# Mutating a minibinder against a DUF4178 domain-containing protein

The target is a DUF4178 domain-containing protein from the Patescibacteria group.

Target sequence: MHVKDILKLELGSSISIFNEPFTYVGHAQIELDGGHTIRWLYDDEGRMLAVAPQEEELILFRELDEEVEPEDEMILLQGKEHEFSYEDAGNIIEIEGECPVDDEDRLMFSDYQAPGGGIVRLIENENTGESVGYVGVHVSDDDVTEM

Starting binder: NEEEDEERLKELASELRFLIRLILPKEERRGIFLEIKRRLKAAGESREEMLRALEFMIEVLERLIEAAADDPEKRARAEALKRAVEEFYRRLSQ

This is the structural model for those sequences.
Amino acid sequence: MHVKDILKLELGSSISIFNEPFTYVGHAQIELDGGHTIRWLYDDEGRMLAVAPQEEELILFRELDEEVEPEDEMILLQGKEHEFSYEDAGNIIEIEGECPVDDEDRLMFSDYQAPGGGIVRLIENENTGESVGYVGVHVSDDDVTEM
Amino acid sequence: NEEEDEERLKELASELRFLIRLILPKEERRGIFLEIKRRLKAAGESREEMLRALEFMIEVLERLIEAAADDPEKRARAEALKRAVEEFYRRLSQ
């Protein structure tokens, strides 16, 4: 399933990712400071499908129950070292459905990568002061199917 | 004015991060993203550190222009961003 088709999903519909249902219940669209947009889709089980359309990037995240803080640009999670790999910031310009963030919130996020492909994303919301962590893996078009 | 300069730096850095992902192979990106992070943090401390961050960004853009030699559209984007960073650098240097 291509990124373009994922961006056209109707609220409440389900897709299969890694042979598991993802029931799309909401999204946040974020305009990054450089002017391009990304979209984070939320399911009914606290997962987030992060979509970077121009890079054709898909990452399936689940929320961490524990707080993590980087030391020396590294996060140790479940015995694996995740090293800083990327950061960005932007403002939410659109909300649909159920989202843990609000329109016009300013977000900052940073990614930490482990060998073998695990990714930790730390998100800080400037408006609420809240921080949340996610752990995820890259998803290919072949991993996503209609249900 | 100082707040406007910080906002401009963030805009330019975000555009730079996008171009790095567009032009450079994955293995070359992480060290550059880490250095951008360090330089942007330091830029919040003084005008001199902000100028040094812009100098580093120009160096990266020169590498991006070379890496995109065979792709005129990507090269033109990197050249345009380099001009914008240089213009900002000149304004801050007066």
């Amino acid at each position: 399933m291509h990124v373009k088709d994922i961006l056209k999903l109707e609220l409440g519909s389900s897709i299969s990712i890694f042979n598991e249902p993802f029931t799309y219940v909401g999204h946040a669209q974020i305009e990054l400071d450089g002017g391009h947009t990304i979209r984070w889709l939320y399911d009914d089980e606290g997962r987030m499908l992060a979509v970077a359309p121009q890079e054709e990037e898909l990452i399936l995240f689940r929320e961490l129950d524990e707080e993590v803080e980087p030391e020396d640009e590294m996060i140790l999670l479940q015995g694996k070292e995740h090293e800083f790999s990327y950061e960005d910031a932007g403002n939410i310009i659109e909300i649909e459905g159920e989202c843990p963030v609000d329109d016009e919130d300013r977000l900052m996020f940073s990614d930490y990568q482990a060998p073998g492909g695990g990714i930790v994303r730390l998100i800080e919301n400037e408006n609420t002061g809240e921080s949340v962590g996610y752990v995820g893996v890259h998803v290919s078009d072949d991993d996503v199917t209609e249900m | 004015n100082e707040e406007e300069d910080e906002e401009r730096l963030k805009e330019l850095a975000s555009e730079l991060r996008f171009l790095i992902r567009l032009i450079l192979p994955k293995e070359e990106r992480r060290g550059i993203f880490l250095e951008i992070k360090r330089r942007l943090k330091a830029a919040g401390e003084s005008r001199e550190e902000m100028l040094r961050a812009l100098e580093f960004m120009i160096e990266v853009l020169e590498r991006l222009i070379e890496a995109a030699a065979d792709d005129p559209e990507k090269r033109a984007r990197a050249e345009a961003l380099k001009r914008a960073v240089e213009e900002f650098y000149r304004r801050l240097s007066q």

All structures and binding effects here are computed rather than measured, so they may be mistaken.

## K26H+K37L

Predicted affinity drops sharply with K26H+K37L, and the mutant cannot be placed reliably. Binder Lys26 only grazes target Gln113, whereas Lys37 on helix 2 rests against target Glu73, Phe84 and Glu87, forming a salt bridge with Glu87. Leucine offers these acids no polar partner, making K37L the likelier cause.

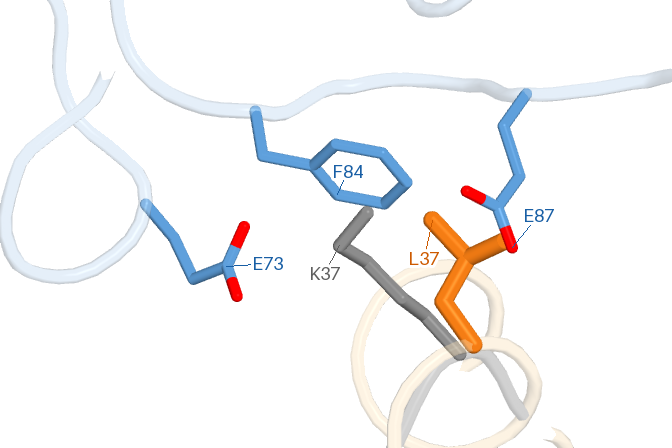
K37L overlaid on the earlier pose by target Glu73, Phe84 and Glu87, with the old side chain gray, the new one orange and target residues blue. These views use one predicted model apiece and draw its polar contacts as dashes; the discussion ignores those that don't recur across predictions.

## N1S+K37H

The predicted effect of N1S+K37H is strongly positive, making this the current lead. Binder residue 1 stays off the target. His37 keeps lysine's neighbors but hydrogen-bonds to target Glu87 in place of the salt bridge, while binder Arg38 gains a salt bridge to Glu73. A compact polar ring may suit this acidic, aromatic patch, though neither change is tested alone.

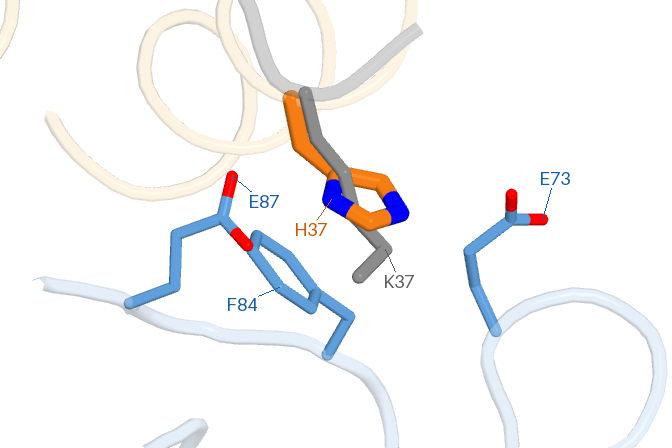
K37H with target Glu73, Phe84 and Glu87.

## E15K+L22I

E15K+L22I greatly decreases predicted affinity and leaves no dependable binding mode. In the current lead, these helix 1 residues only skim target Gly34 and Gln54, respectively. Such light contacts don't explain the loss.

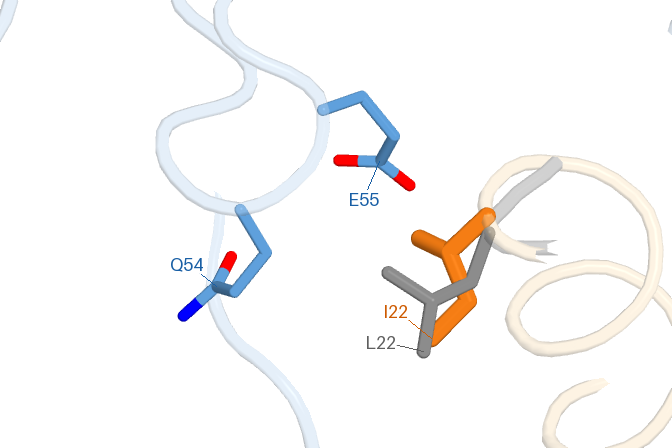
L22I overlaid on the earlier pose near target Gln54 and Glu55.

## K26F+H37R

With K26F+H37R, predicted affinity holds steady and the current lead stays. Binder Phe26 reaches target Gln113, while Arg37 forms salt bridges with Glu73 and Glu87 and a hydrogen bond to Tyr112. However, binder Arg38 loses its bridge to Glu73, and Arg30 and Phe33 leave target Ser85. Gains and losses may cancel.

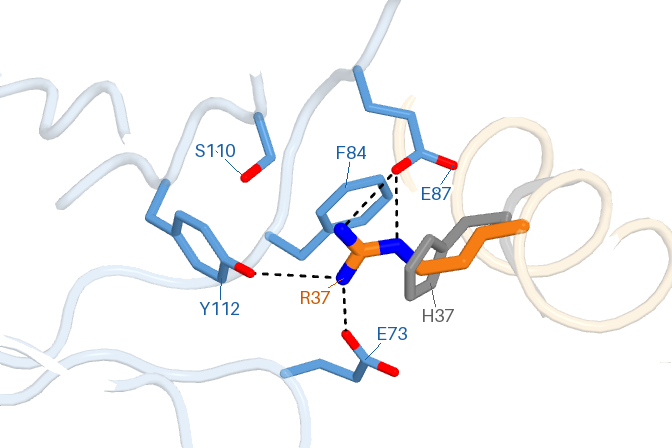
H37R among target Glu73, Phe84, Glu87, Ser110 and Tyr112.

## L34V+H37S

For L34V+H37S, the predicted effect is strongly negative, with no trustworthy placement. Binder Leu34 and His37 both cover target Glu73 and Phe84 in the current lead. Shortening both probably leaves that patch poorly filled, and serine may not reach Glu87.

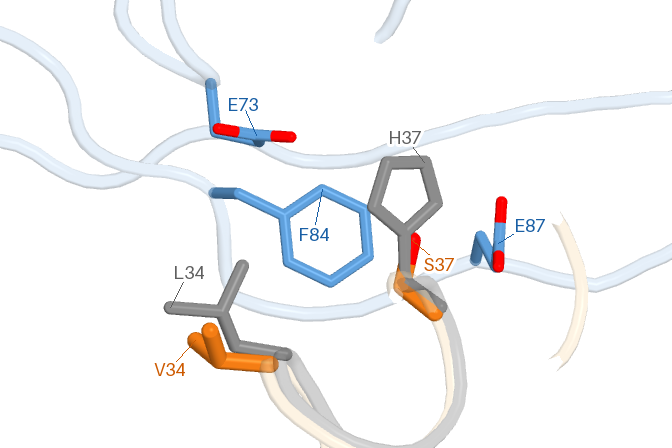
L34V+H37S overlaid on the earlier pose by target Glu73, Phe84 and Glu87.

## E11Y+R21Y

Predicted affinity falls steeply with E11Y+R21Y. Binder residue 11 touches target Asp33 either way. Tyr21 still lies against target Glu55 and Tyr86 but lacks arginine's salt bridges to Glu55 and Glu57. Binder Phe18 also loses Glu55, and Arg30 loses its bridge to Glu83. A rigid ring may fit poorly at 21, though Tyr11 could contribute.

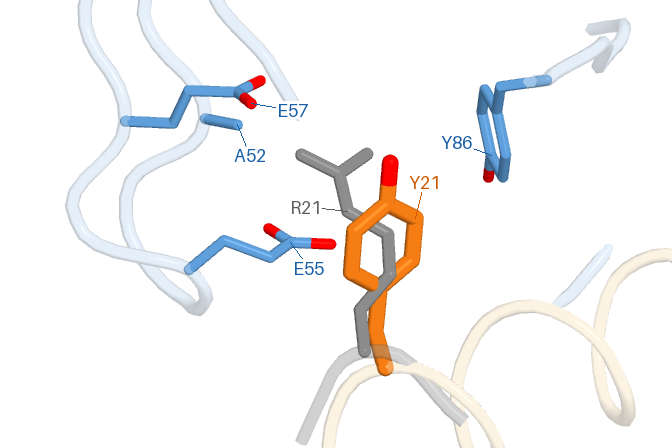
R21Y with target Ala52, Glu55, Glu57 and Tyr86.

## F18H+L61A

F18H+L61A has a negative predicted effect. Binder Phe18 sits against target His36, Gln54 and Glu55. Histidine adds hydrogen bonds to His36 and Glu55, but binder Arg21 loses its Glu55 salt bridge. Residue 61 on helix 3 stays off the target, so phenylalanine's larger nonpolar face is plausibly worth more than the new bonds.

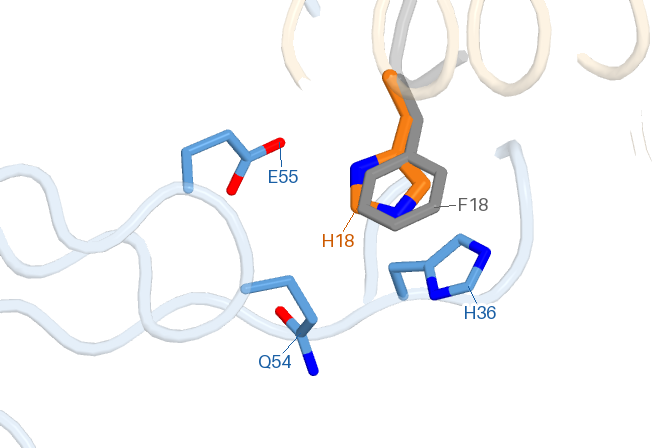
F18H beside target His36, Gln54 and Glu55.

## S14N+H37Y

S14N+H37Y brings a large decrease in predicted affinity and an uncertain binding mode. Binder Ser14 nestles against target Asp33, hydrogen-bonding to Asp88 and the Gly34 backbone. Asparagine may crowd that spot, while tyrosine may be too bulky to reproduce binder His37's bond to Glu87. Either could be responsible.

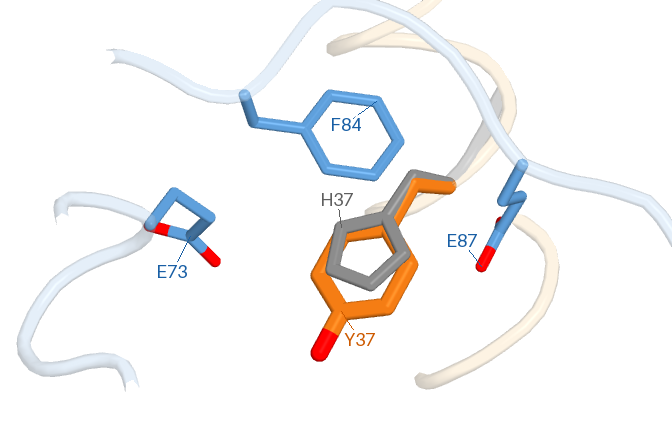
H37Y overlaid on the earlier pose by target Glu73, Phe84 and Glu87.

## F33S+H37V

The predicted effect of F33S+H37V is also strongly negative, and the model finds no convincing complex. Serine removes the binder ring that covers target Ser85 and Tyr86, and valine's side chain cannot hydrogen-bond to Glu87. Both changes plausibly loosen helix 2's hold on this strand.

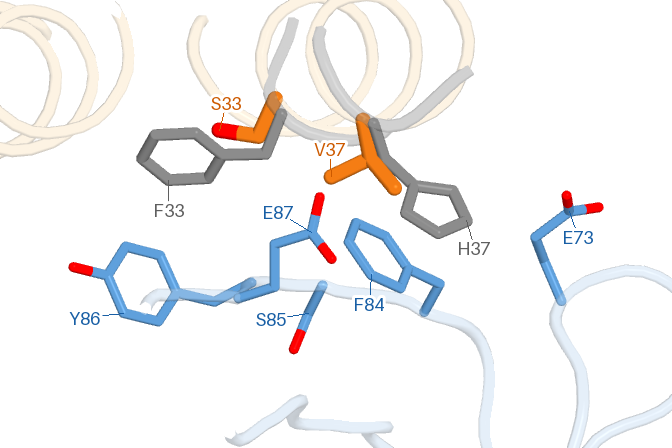
F33S+H37V overlaid on the earlier pose by target Glu73, Phe84, Ser85, Tyr86 and Glu87.

## K10R+L22I

Predicted affinity increases with K10R+L22I, which becomes the current lead, retaining Ser1 and His37. Binder Lys10 only brushes target Asp33, while Arg10 sits near the like-charged target Arg106. Ile22 lightly touches Gln54 and Glu55, and binder Arg21 gains a hydrogen bond to Tyr86. That bond may help, but the contacts don't clearly explain the gain. L22I's presence here suggests that E15K drove the earlier loss.

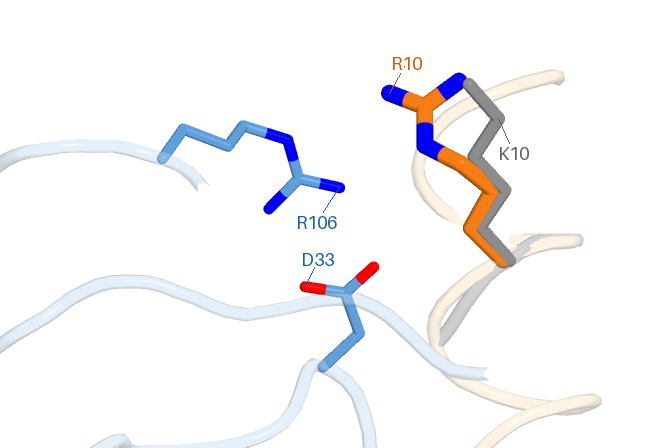
K10R near target Asp33 and Arg106.

## E15A+L34Q

E15A+L34Q lowers predicted affinity substantially. Binder residue 15 loses only a glancing contact with target Gly34. Gln34 hydrogen-bonds to the backbone of target Phe84 and still touches that residue, but gives up leucine's contact with Glu73. A polar amide may be a poor substitute for nonpolar packing here, although E15A could share the blame.

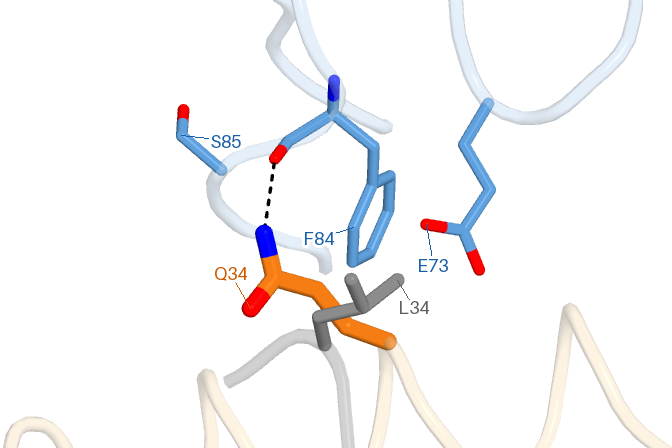
L34Q with target Glu73, Phe84 and Ser85.

## F33H+R39L

The predicted effect of F33H+R39L is neutral, so neither change is kept. Binder His33 covers target Ser85 and Tyr86 as phenylalanine does, and residue 39 makes no lasting target contact. A flat ring seems sufficient at 33, even a polar one.

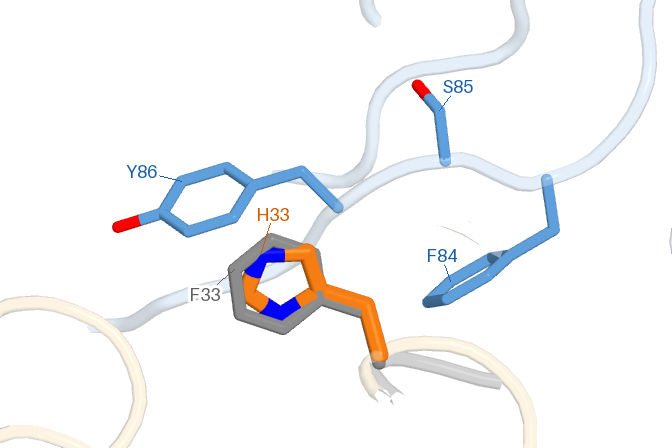
F33H next to target Phe84, Ser85 and Tyr86.

## L61A+E79Q

Predicted affinity is essentially unchanged by L61A+E79Q, and the current lead stands. These binder positions, on helices 3 and 4, stay off the target before and after. Tolerance of L61A here points toward F18H as the cause of that earlier decrease.

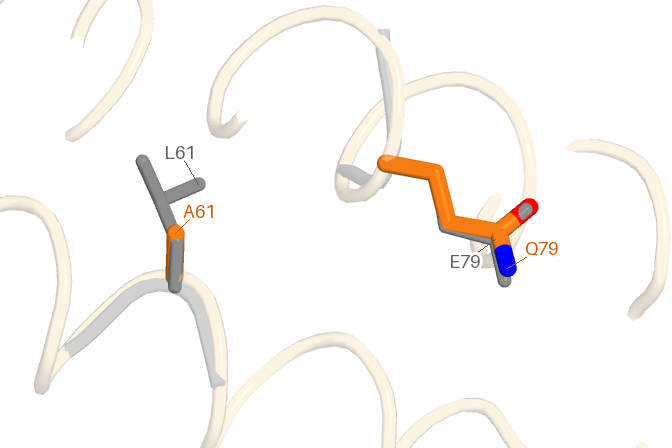
L61A+E79Q, with no target residue close enough to draw.

## R21N+R38H

R21N+R38H leaves predicted affinity about level and is not carried forward. Binder Asn21 hydrogen-bonds to target Glu55, giving up arginine's salt bridges and its Tyr86 contact. His38 merely touches target Glu73, but binder Lys41 takes over the salt bridge and His37 adds a hydrogen bond there. With this possible compensation, charge at 21 looks dispensable, so lost charge alone may not explain the Tyr21 mutant.

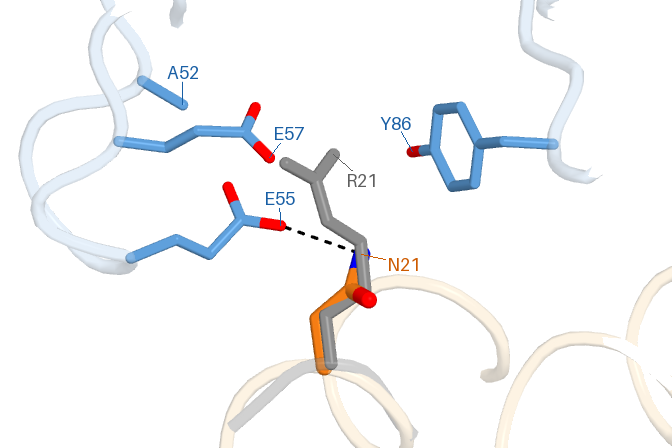
R21N with target Ala52, Glu55, Glu57 and Tyr86.

## E15L+R38K

There is no appreciable predicted effect from E15L+R38K, so the current lead remains. Binder Leu15 skims target Gly34 just as glutamate does, suggesting that 15 needn't be acidic. Lys38 leaves target Glu73, and binder His37 and Lys41 again step in. That acid appears to accept alternative partners.

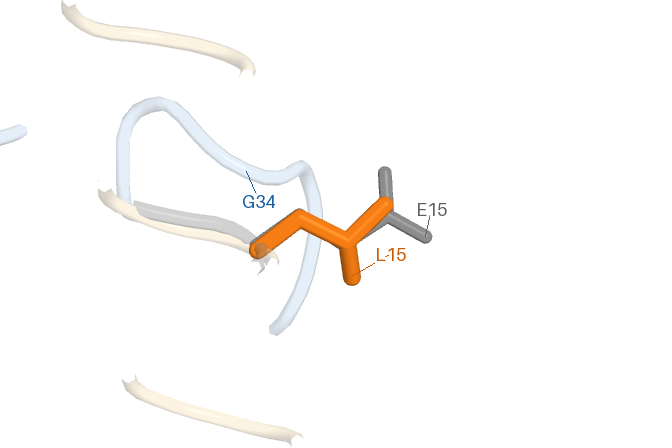
E15L near target Gly34.

## S14Q+R17K

With S14Q+R17K, predicted affinity decreases sharply and the binder adopts a different pose. Binder Gln14 loses serine's contacts with target Asp33, Gly34 and Asp88. Arg17 lies along target Tyr86 and Glu87, bonding to the Glu87 backbone and forming salt bridges with Glu87 and Asp88, whereas Lys17 only grazes Glu87. Keeping the charge is not enough in this pair, perhaps because arginine's branched tip or serine's small size is needed.

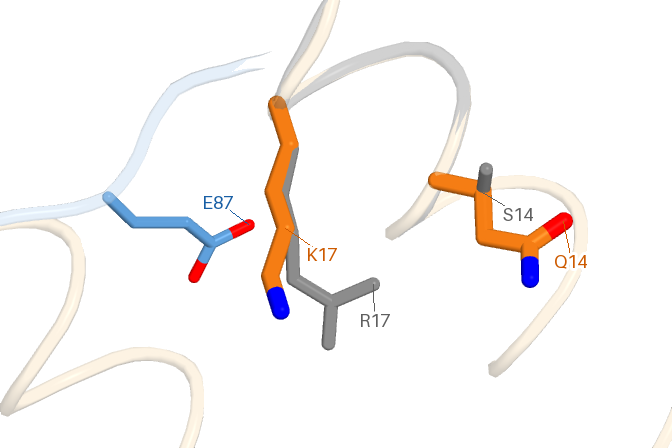
S14Q+R17K near target Glu87, with the old binder overlaid on the new pose.

## The final design and what the target wants

The best design is N1S+K10R+L22I+K37H, with much higher predicted affinity than the starting binder and a confidently modelled interface.

Final binder: SEEEDEERLRELASELRFLIRIILPKEERRGIFLEIHRRLKAAGESREEMLRALEFMIEVLERLIEAAADDPEKRARAEALKRAVEEFYRRLSQ

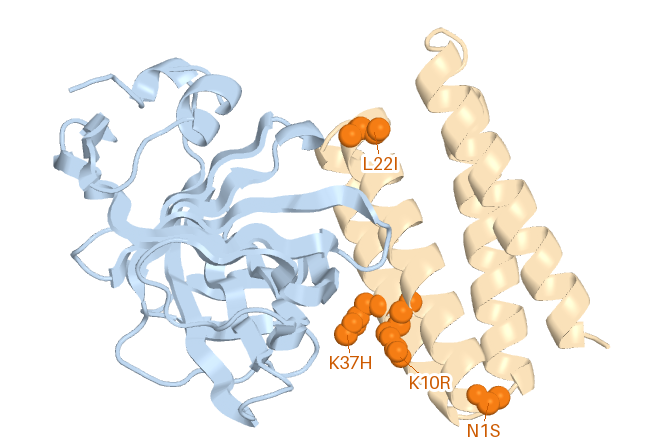
The final complex, with the target pale blue, the binder pale orange and side chains that differ from the start as orange spheres.

The predictions favor a binder that meets this target's acidic residues with hydrogen-bond donors while covering Phe84 and Tyr86. Because the changes come in pairs, each preference is an inference.

On binder helix 1, they favor small Ser14 and Arg17 around target Asp88, and nonpolar Phe18 against His36, Gln54 and Glu55. Position 21 takes arginine or asparagine beside Glu55. Arg10 and Ile22 help as a pair, for unclear reasons.

On helix 2, they favor a ring at 33 over target Ser85 and Tyr86, leucine at 34 against Phe84, and histidine or arginine at 37 toward Glu87. Target Glu73 can pair with binder Arg38 or Lys41. Binder Arg30 bridges to Glu83 but is never varied.

The mutants with lower predicted affinity argue against enlarging Ser14, replacing Arg17 or Leu34, shrinking 33 to serine, and using lysine at 15, histidine at 18 or tyrosine at 21. At 37, they disfavor leucine, valine, serine and tyrosine. Extra hydrogen bonds or salt bridges are no guarantee of a predicted gain when they displace existing contacts.